The target is Gp65, a protein from Burkholderia, and the sequence used here may be just one domain of it. The site of interest centres on a helix and the loop and strand that follow it. The binder is an antibody Fv with a heavy chain (HC) and a light chain (LC).

Target sequence: MSEIACIELSSVPEPLRAIAASRVDDVSGDRLVAFTGCPVIGREADHGEIEFSFPRGVDLRESFIDWMLYWGIPFRVFM

Starting antibody: VH: QVQLVQSGAEVKKPGSSVKVSCKASGGTYDYEAIHWVRQAPGQGLEWIGRIVPVLDSANYNQKFKGRATITADKSTSTAYMELSSLRSEDTAVYYCARMESKGGYPTVYWGQGTLVTVSS VL: QIQLTQSPSSLSASVGDRVTITCSASSSVIPPYWYQQKPGKAPKAWIYYTSSLVSGVPSRFSGSGSGTDYTLTISSLQPEDFATYYCQQGYKSPWTFGGGTKVEIK

Predicted structure:
Amino acid sequence: MSEIACIELSSVPEPLRAIAASRVDDVSGDRLVAFTGCPVIGREADHGEIEFSFPRGVDLRESFIDWMLYWGIPFRVFM
Amino acid sequence: QVQLVQSGAEVKKPGSSVKVSCKASGGTYDYEAIHWVRQAPGQGLEWIGRIVPVLDSANYNQKFKGRATITADKSTSTAYMELSSLRSEDTAVYYCARMESKGGYPTVYWGQGTLVTVSS
Amino acid sequence: QIQLTQSPSSLSASVGDRVTITCSASSSVIPPYWYQQKPGKAPKAWIYYTSSLVSGVPSRFSGSGSGTDYTLTISSLQPEDFATYYCQQGYKSPWTFGGGTKVEIK
């Protein structure tokens, strides 16, 4: 039961948005989004949101949290 | 808007503990992190640690691991930093700092500081 | 963990001078924050994301840099700019601060 972080794409600072890489996953059809310095790949959700599955490893989880905090990106957490 | 009000100055003896509070007023309650930073007289800024209240998760500078405890009480919008086994070199002004974001722009609010003096 | 080295540790300059403060990181960082601190006061956020000024910061301040090397520049020093300036990184825990640069008016 992995926790999910949900962010608004509009809340991501413009420098990160402008250079974010994306692709559509051939199997799931999800649009995957990679942000500079972010250790986790996001997936586009409805209404301009991006969802990230929290990593299970402590170091990677803390790096992901620190990335959001560093850039001042507000996030919600749900299952 | 958001104001962080810290508890008053304290004078402590070596070996004791101090608990500094940081209460948020104004603005919304949903913030990303509360950080604690200290500054010894005439010295630079030193990060102690932070808590992410939504995750109830604290992380500490290795230097303070084992002595510092950071907590938050969402019902009162108050964060706490407790430092144990105090020494004279812990004499410093202790600041809380609240990080939140609006429209993709980070905002960092600082408390007024709490002087903790450790002396015999 | 990432160490930040600021240079110079202090400087003295005249009103109207151009002042440049450098911040060098021990490894590549995503853009540092810059803080201004006046004696007896809490630090104030000043510049974020390398070059973005916090609301209310005068346009004579600017920031630049990439990778490991960053600068804060005051194009025409004013008496109210007398303060200590810190760079700070929070990309990787723990947060680390540069040692500060004290700017004094001659």
């Amino acid at each position: 039961m992995s926790e999910i972080a949900c962010i608004e794409l509009s809340s991501v600072p413009e420098p990160l948005r402008a250079i974010a890489a994306s692709r559509v996953d051939d199997v799931s059809g999800d649009r995957l989004v990679a942000f500079t310095g972010c250790p986790v790949i996001g997936r586009e959700a409805d209404h301009g949101e991006i969802e990230f599955s929290f990593p299970r490893g402590v170091d990677l989880r803390e790096s992901f949290i620190d990335w959001m905090l560093y850039w001042g990106i507000p996030f919600r957490v749900f299952m | 808007q958001v104001q962080l009000v810290q508890s008053g100055a304290e004078v402590k003896k070596p070996g004791s503990s101090v608990k500094v509070s940081c209460k948020a007023s104004g603005g919304t309650y949903d913030y990303e992190a509360i950080h604690w930073v200290r500054q010894a007289p005439g010295q630079g800024l030193e990060w102690i640690g932070r808590i992410v209240p939504v995750l109830d998760s604290a992380n500490y500078n290795q230097k303070f691991k084992g002595r510092a405890t950071i907590t938050a009480d969402k019902s009162t919008s108050t964060a706490y930093m407790e430092l144990s086994s105090l020494r004279s070199e812990d004499t410093a002004v202790y600041y809380c700092a609240r990080m939140e974001s609006k429209g993709g722009y980070p905002t960092v609010y600082w408390g007024q500081g709490t002087l903790v003096t450790v002396s015999s | 963990q990432i160490q930040l080295t600021q240079s110079p540790s202090s400087l003295s300059a005249s009103v109207g001078d151009r002042v440049t403060i450098t911040c060098s990181a021990s490894s590549s960082v995503i853009p540092p924050y810059w803080y201004q601190q006046k004696p007896g006061k809490a630090p104030k956020a000043w510049i974020y994301y390398t070059s973005s000024l916090v609301s209310g910061v005068p346009s004579r301040f600017s920031g630049s840099g990439s990778g490991t090397d960053y600068t804060l520049t005051i194009s025409s020093l004013q008496p109210e700019d007398f303060a200590t300036y810190y760079c700070q990184q929070g990309y990787k825990s723990p947060w680390t601060f540069g040692g500060g640069t004290k700017v004094e008016i001659k």

The target helix carries E62, I65, D66, L69, Y70 and W71, the loop G72, P74 and F75, and the strand R76 and V77. Numbering runs sequentially along each chain, and residues without an HC or LC label belong to the target. Every structure and binding outcome below is a computed prediction, with nothing measured in an assay. Each mutant is made from, and compared with, the parent sequence, meaning the best design so far.

## Mutant 1: HC R50L

Does the HC R50L mutant lose affinity for the target?

Prediction: Yes, it is expected to lose affinity. Leucine removes a positive charge and a hydrogen-bond donor from CDR-H2. Neither antibody can be placed reliably on the target, so contacts cannot explain the loss. The arginine stays.

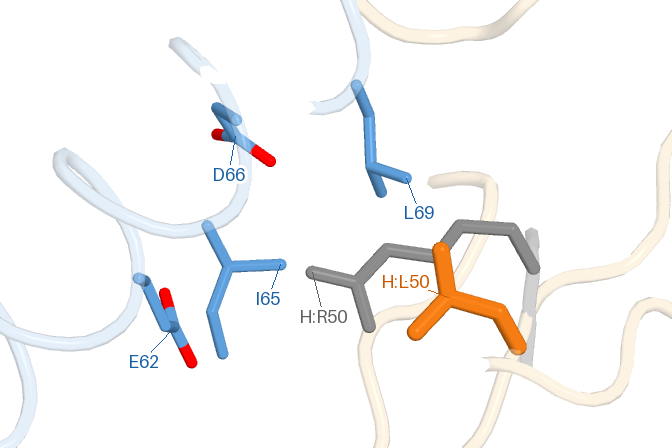
HC R50L is shown with target E62, I65, D66 and L69, with the old side chain in gray, the new one in orange and the target residues in blue. Each close-up shows one of several predicted models, with close polar atoms joined by dashes; the discussion ignores those that don't recur across predictions.

## Mutant 2: LC I30L

Could LC I30L weaken the interaction with the target?

Prediction: Unlikely; the modelled interaction stays similar. The CDR-L1 leucine rests against target Y70 and W71, while the placement of the parent sequence is too uncertain for comparison. The two side chains are hydrophobic isomers, which may explain the tie. The mutation is not kept.

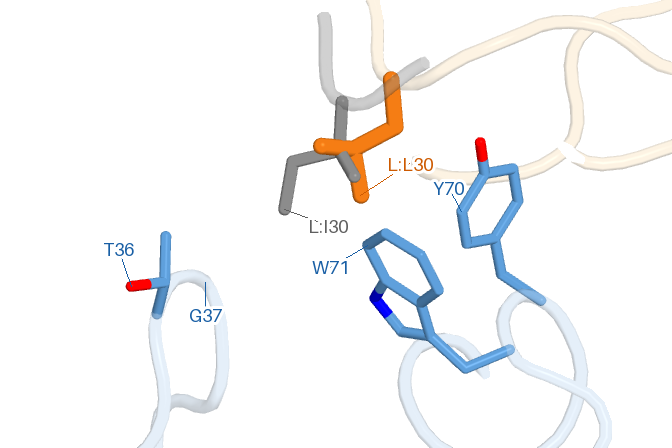
LC I30L is shown with target T36, G37, Y70 and W71.

## Mutant 3: LC I30M+Y91L

After LC I30M+Y91L, does the antibody attach better than before?

Prediction: No, it is predicted to attach about as before. CDR-L1 receives a flexible methionine and CDR-L3 loses an aromatic ring. Neither complex is modelled with confidence, and the two effects cannot be separated here. The parent sequence is unchanged.

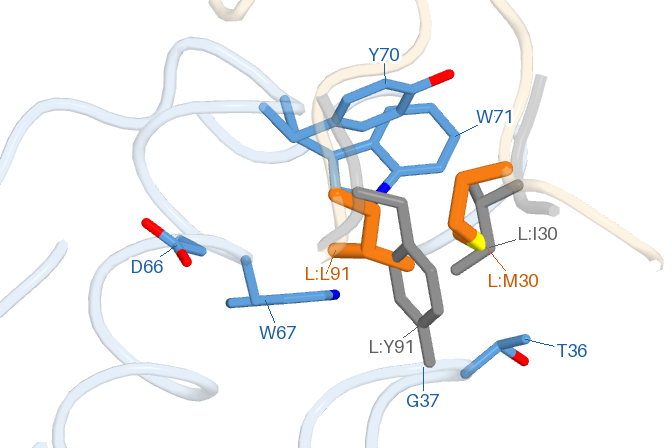
LC I30M+Y91L is shown with target T36, G37, D66, W67, Y70 and W71.

## Mutant 4: HC S101D

Does HC S101D cost the antibody affinity?

Prediction: Yes, computed affinity falls. A small, neutral CDR-H3 residue becomes negatively charged. Burying a carboxylate is generally costly, but with no dependable structure for either complex, that explanation is a guess. The serine stays.

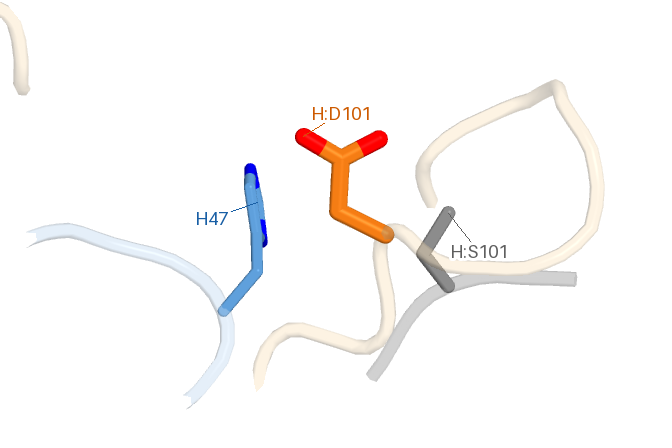
HC S101D is shown with target H47, with the old binder laid onto the new pose.

## Mutant 5: HC N59H

Could HC N59H weaken the interaction?

Prediction: Unlikely; it is expected to stay similar. The CDR-H2 histidine lies against target E62, while the asparagine's contacts are uncertain at this stage. Histidine is polar and mostly uncharged, so it may offer an acidic neighbour little more than asparagine does. The mutation is set aside.

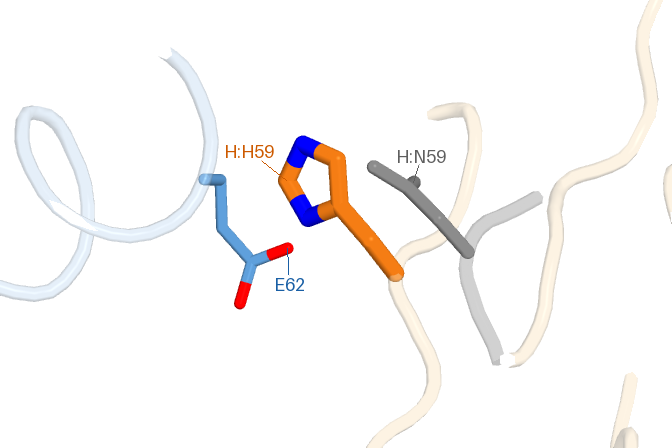
HC N59H is shown with target E62.

## Mutant 6: LC P31D

With LC P31D, does the antibody attach better?

Prediction: No, it is predicted to attach less well. Aspartate removes proline's backbone restraint from CDR-L1 and adds a negative charge. Either could matter, and neither complex is defined well enough to tell. The proline stays.

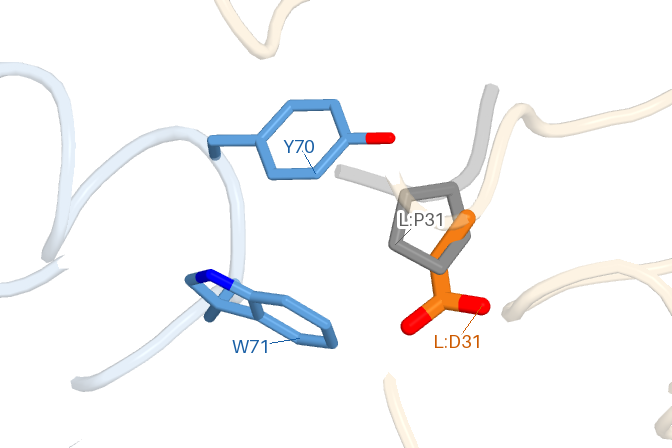
LC P31D is shown with target Y70 and W71.

## Mutant 7: HC E32Y

Does the HC E32Y mutant lose affinity for the target?

Prediction: No, it gains predicted affinity. The antibody now takes a credible position on the target, which the parent sequence lacks. Yet the CDR-H1 tyrosine makes no consistent contact, so direct interactions do not explain the gain. Removing a negative charge from an antibody that faces an acidic helix may help. HC E32Y joins the parent sequence.

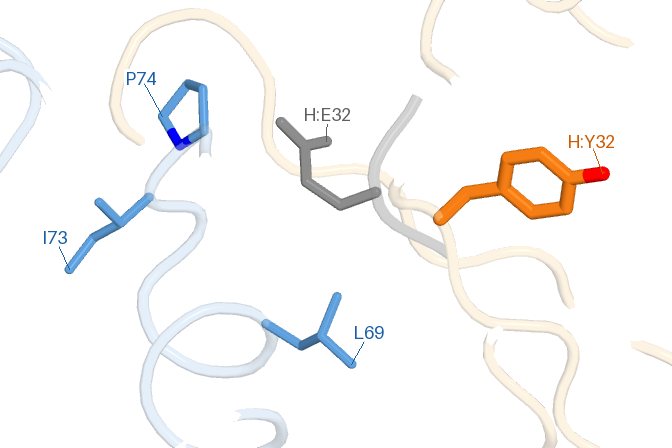
HC E32Y is shown with target L69, I73 and P74.

## Mutant 8: HC A33F+P106V

Could HC A33F+P106V weaken the interaction?

Prediction: Yes, the modelled interaction is far weaker. In the parent sequence, HC A33 in CDR-H1 sits against target L69, and HC P106 in CDR-H3 against G72. The mutant can no longer be placed with confidence. Phenylalanine may crowd L69, or valine may alter the shape of CDR-H3, but the pair does not reveal which matters. Both are dropped.

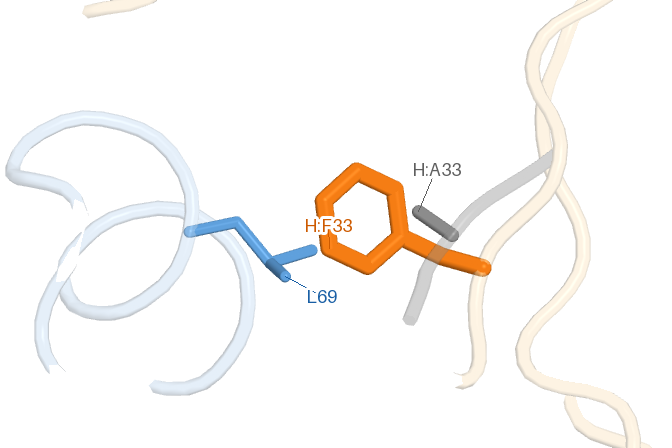
HC A33F is shown with target L69, with the mutant laid onto the earlier design's pose.

## Mutant 9: HC H35I

After HC H35I, does the antibody attach better than before?

Prediction: Yes, it is expected to attach better. Neither histidine nor isoleucine keeps a contact with the target from this CDR-H1 position, but LC W95 now packs against target D66. The effect is probably indirect, perhaps because a hydrophobic side chain improves packing where the two antibody chains meet. HC H35I is carried forward with HC E32Y.

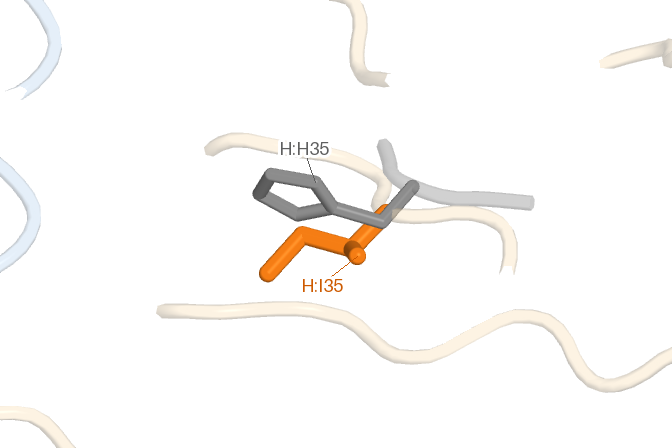
HC H35I is shown with no target residue close enough to be drawn.

## Mutant 10: LC Y91L

Does the LC Y91L mutant lose affinity?

Prediction: No, computed affinity is preserved. The CDR-L3 tyrosine lies against target G37, which the shorter leucine only grazes. That contact appears to contribute little. The parent sequence keeps its tyrosine.

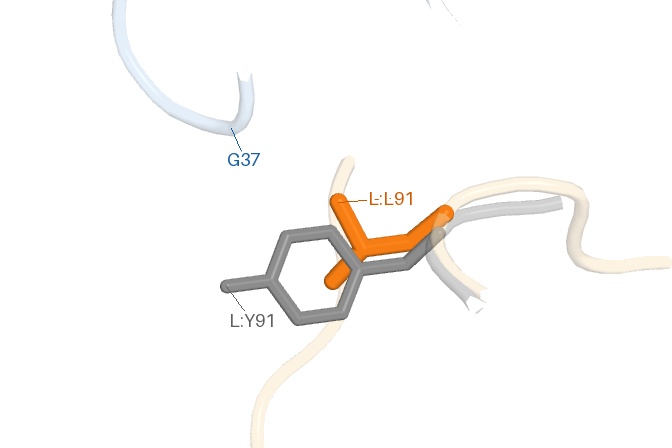
LC Y91L is shown with target G37.

## Mutant 11: HC Y31W

Could HC Y31W weaken the interaction with the target?

Prediction: Yes, a large weakening is predicted. Both CDR-H1 side chains cover target F75, R76 and V77, but tryptophan lacks the tyrosine's hydrogen bond to the V77 backbone. Hydrogen bonds from HC Y29 to the F75 backbone and from HC R50 to the E62 backbone also disappear. The larger ring may push the antibody out of alignment with these partners. The mutation is discarded.

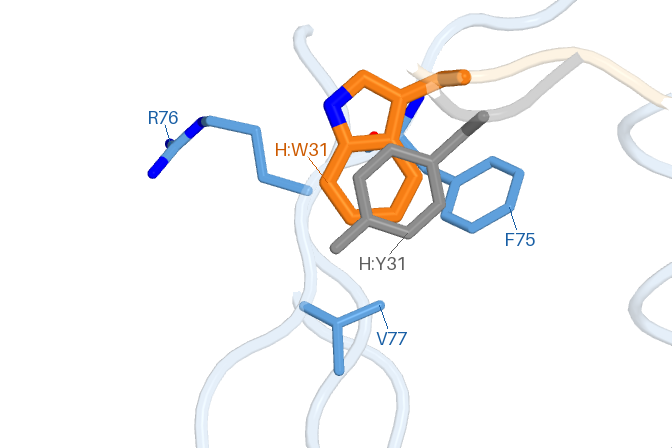
HC Y31W is shown with target F75, R76 and V77.

## Mutant 12: HC G104F

With HC G104F, does the antibody attach better?

Prediction: No, modelled attachment is about the same. The CDR-H3 glycine brushes target S11, P13, W71 and G72. In the mutant, HC F104 forms a backbone-to-backbone hydrogen bond with S11, HC G103 does the same with G72, and LC W95 meets Y70. Against this, HC M99 loses its packing with L69 and HC S101 with P74. The gains and losses plausibly cancel, and the glycine stays.

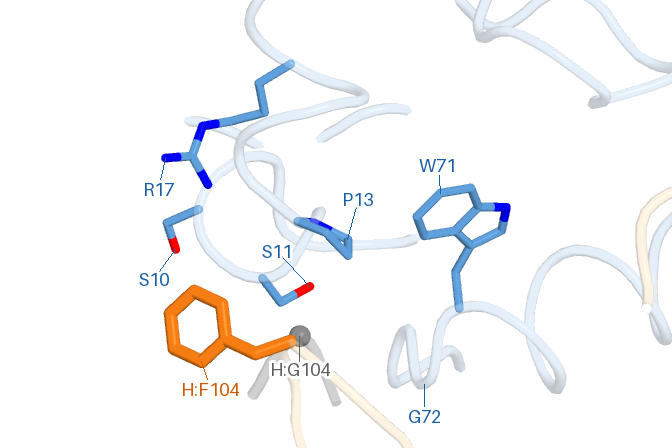
HC G104F is shown with target S10, S11, P13, R17, W71 and G72.

## Mutant 13: LC Y33N

Does LC Y33N cost the antibody affinity?

Prediction: No, affinity is expected to hold. The CDR-L1 tyrosine packs against target Y70 and hydrogen-bonds to its backbone, whereas asparagine hardly reaches it. LC I30 also loses contact with Y70, but LC W95 gains it, which may compensate. The mutation is not kept.

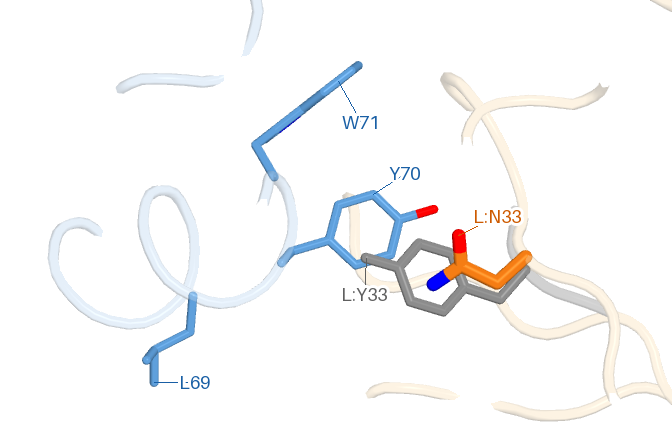
LC Y33N is shown with target L69, Y70 and W71.

## Mutant 14: HC Y31M+N59R

Could HC Y31M+N59R weaken the interaction?

Prediction: Unlikely; the pair is predicted to strengthen it. HC N59 packs against target E62 and hydrogen-bonds to D66. The longer, positive arginine keeps the E62 contact, forms salt bridges with target D59 and D66, and hydrogen-bonds to the D59 backbone. It also packs against S63 and hydrogen-bonds to it. Meanwhile, HC M31 keeps the contact with F75 but gives up the tyrosine's contacts with R76 and V77, including the hydrogen bond.

Charge pairing with the acidic helix is a plausible source of the gain, but neither mutation is tested alone, so the credit belongs to the pair. Both enter the parent sequence.

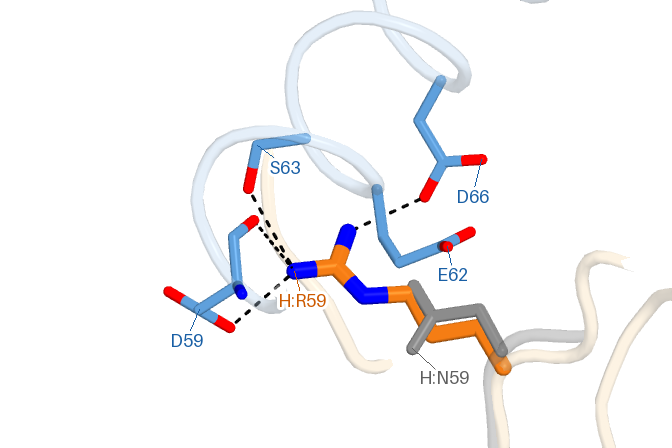
HC N59R is shown with target D59, E62, S63 and D66.

## Mutant 15: LC I30L

In this parent sequence, does LC I30L make the antibody attach better?

Prediction: No, computed attachment is about as before. Both side chains lie against target Y70 and W71, and the leucine adds a backbone hydrogen bond to Y70 without evident benefit. As in mutant 2, the isomers seem interchangeable. The isoleucine stays.

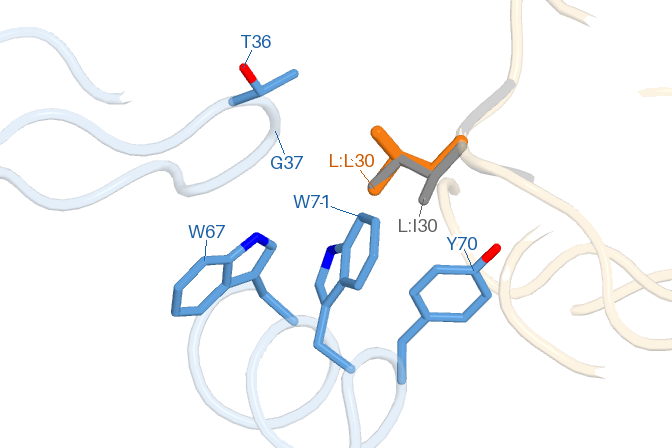
LC I30L is shown with target T36, G37, W67, Y70 and W71.

## Mutant 16: HC R50D

Does the HC R50D mutant lose affinity for the target?

Prediction: Yes, predicted affinity drops. HC R50 forms salt bridges with target E62 and D66 and hydrogen-bonds to the E62 backbone, while aspartate merely skims L69. The antibody shifts, bringing HC M31 and HC Y32 onto P74 and HC V52 onto L69. HC Y29 loses its contacts with P74 and the F75 backbone, and HC S57 its hydrogen bond to E62. The new packing apparently cannot replace the salt bridges, and charge repulsion may add to the cost. The arginine stays.

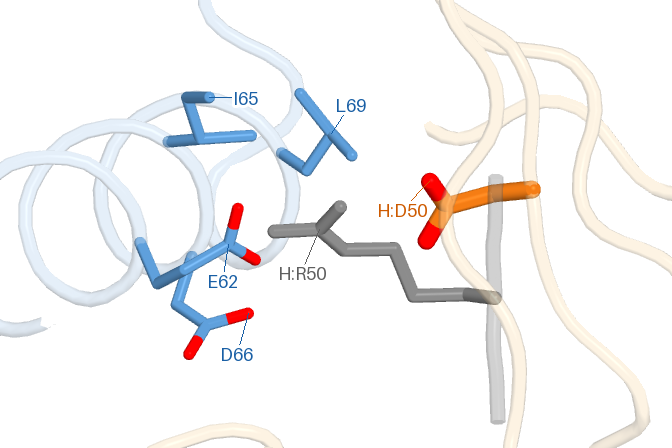
HC R50D is shown with target E62, I65, D66 and L69.

## Mutant 17: HC R50Y

Could HC R50Y weaken the interaction?

Prediction: Yes, it is expected to weaken it. Tyrosine packs against target I65, D66 and L69 and hydrogen-bonds to D66, but cannot form the arginine's salt bridges. As the antibody shifts, HC M31 and HC Y32 reach P74 and HC V52 reaches F75. HC M31 leaves F75, and HC Y29 lets go of P74 and the F75 backbone. Leucine, aspartate and tyrosine all fare worse than arginine here, suggesting that the positive charge matters. The parent sequence is unchanged.

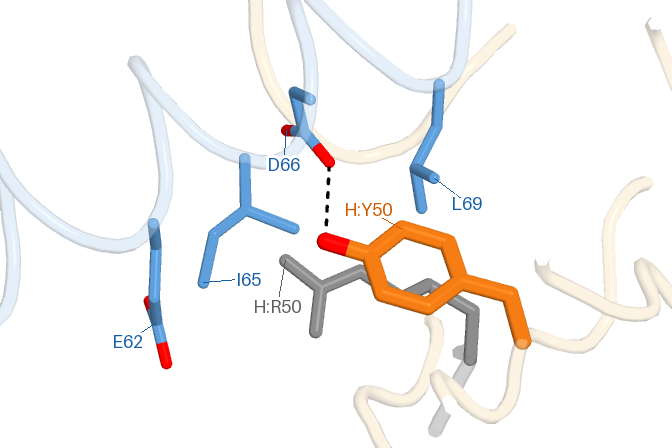
HC R50Y is shown with target E62, I65, D66 and L69.

## Mutant 18: HC A33G

After HC A33G, does the antibody attach better than before?

Prediction: Yes, it is predicted to attach better. Alanine presses against target L69, which glycine touches only lightly. The antibody resettles, with new packing of HC M31 against R76, HC Y32 against P74 and HC R50 against L69. It gives up the hydrogen bonds from HC Y29 to the F75 backbone and from HC R59 to target S63 and the D59 backbone. Removing the methyl group may let neighbouring residues fit more closely. That agrees with the poor result for phenylalanine here, although mutant 8 also carries another mutation. HC A33G is kept.

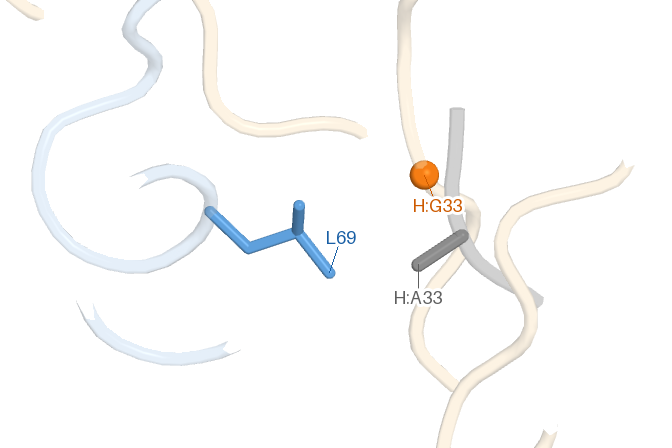
HC A33G is shown with target L69.

## The resulting design

The best design overall is mutant 18, which carries HC Y31M+E32Y+A33G+H35I+N59R and an unchanged LC. Its predicted binding is far better than that of the starting antibody, and its interface is modelled with confidence.

Final sequence: VH: QVQLVQSGAEVKKPGSSVKVSCKASGGTYDMYGIIWVRQAPGQGLEWIGRIVPVLDSARYNQKFKGRATITADKSTSTAYMELSSLRSEDTAVYYCARMESKGGYPTVYWGQGTLVTVSS VL: QIQLTQSPSSLSASVGDRVTITCSASSSVIPPYWYQQKPGKAPKAWIYYTSSLVSGVPSRFSGSGSGTDYTLTISSLQPEDFATYYCQQGYKSPWTFGGGTKVEIK

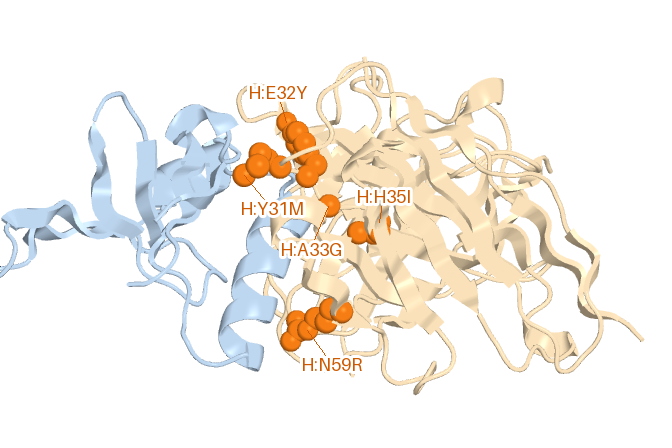
The whole final complex is shown with the target in pale blue, the binder in pale orange and the side chains that differ from the start as orange spheres.

## What this target wants from a binder

The predictions favor positive charge opposite the acidic face of the target helix. In the final model, HC R50 pairs with E62 and D66, HC R59 pairs with D66, and HC S57 hydrogen-bonds to E62.

Beside these, they favor hydrophobic and aromatic side chains. HC M31, HC Y32, HC V52 and HC L55 cover the patch around target I65, L69, P74, F75 and V77. HC M99, LC I30, LC P31, LC Y33, LC Y49 and LC W95 surround Y70 and W71. Several of these are never varied, so their roles rest on the model alone. LC I30L, LC Y33N and LC Y91L make little difference, suggesting some latitude on that side.

Glycine is preferred at HC 33, next to target L69, and isoleucine is preferred to histidine at HC 35, apparently in a supporting role. In CDR-H3, HC S101 and HC G104 hydrogen-bond to the target backbone at S10, S11 and G72, and HC 104 also tolerates phenylalanine.

The predictions argue against replacing HC R50, placing tryptophan at HC 31, or combining HC A33F with HC P106V. They also disfavor the acidic side chains tried at HC 32, HC 50, HC 101 and LC 31.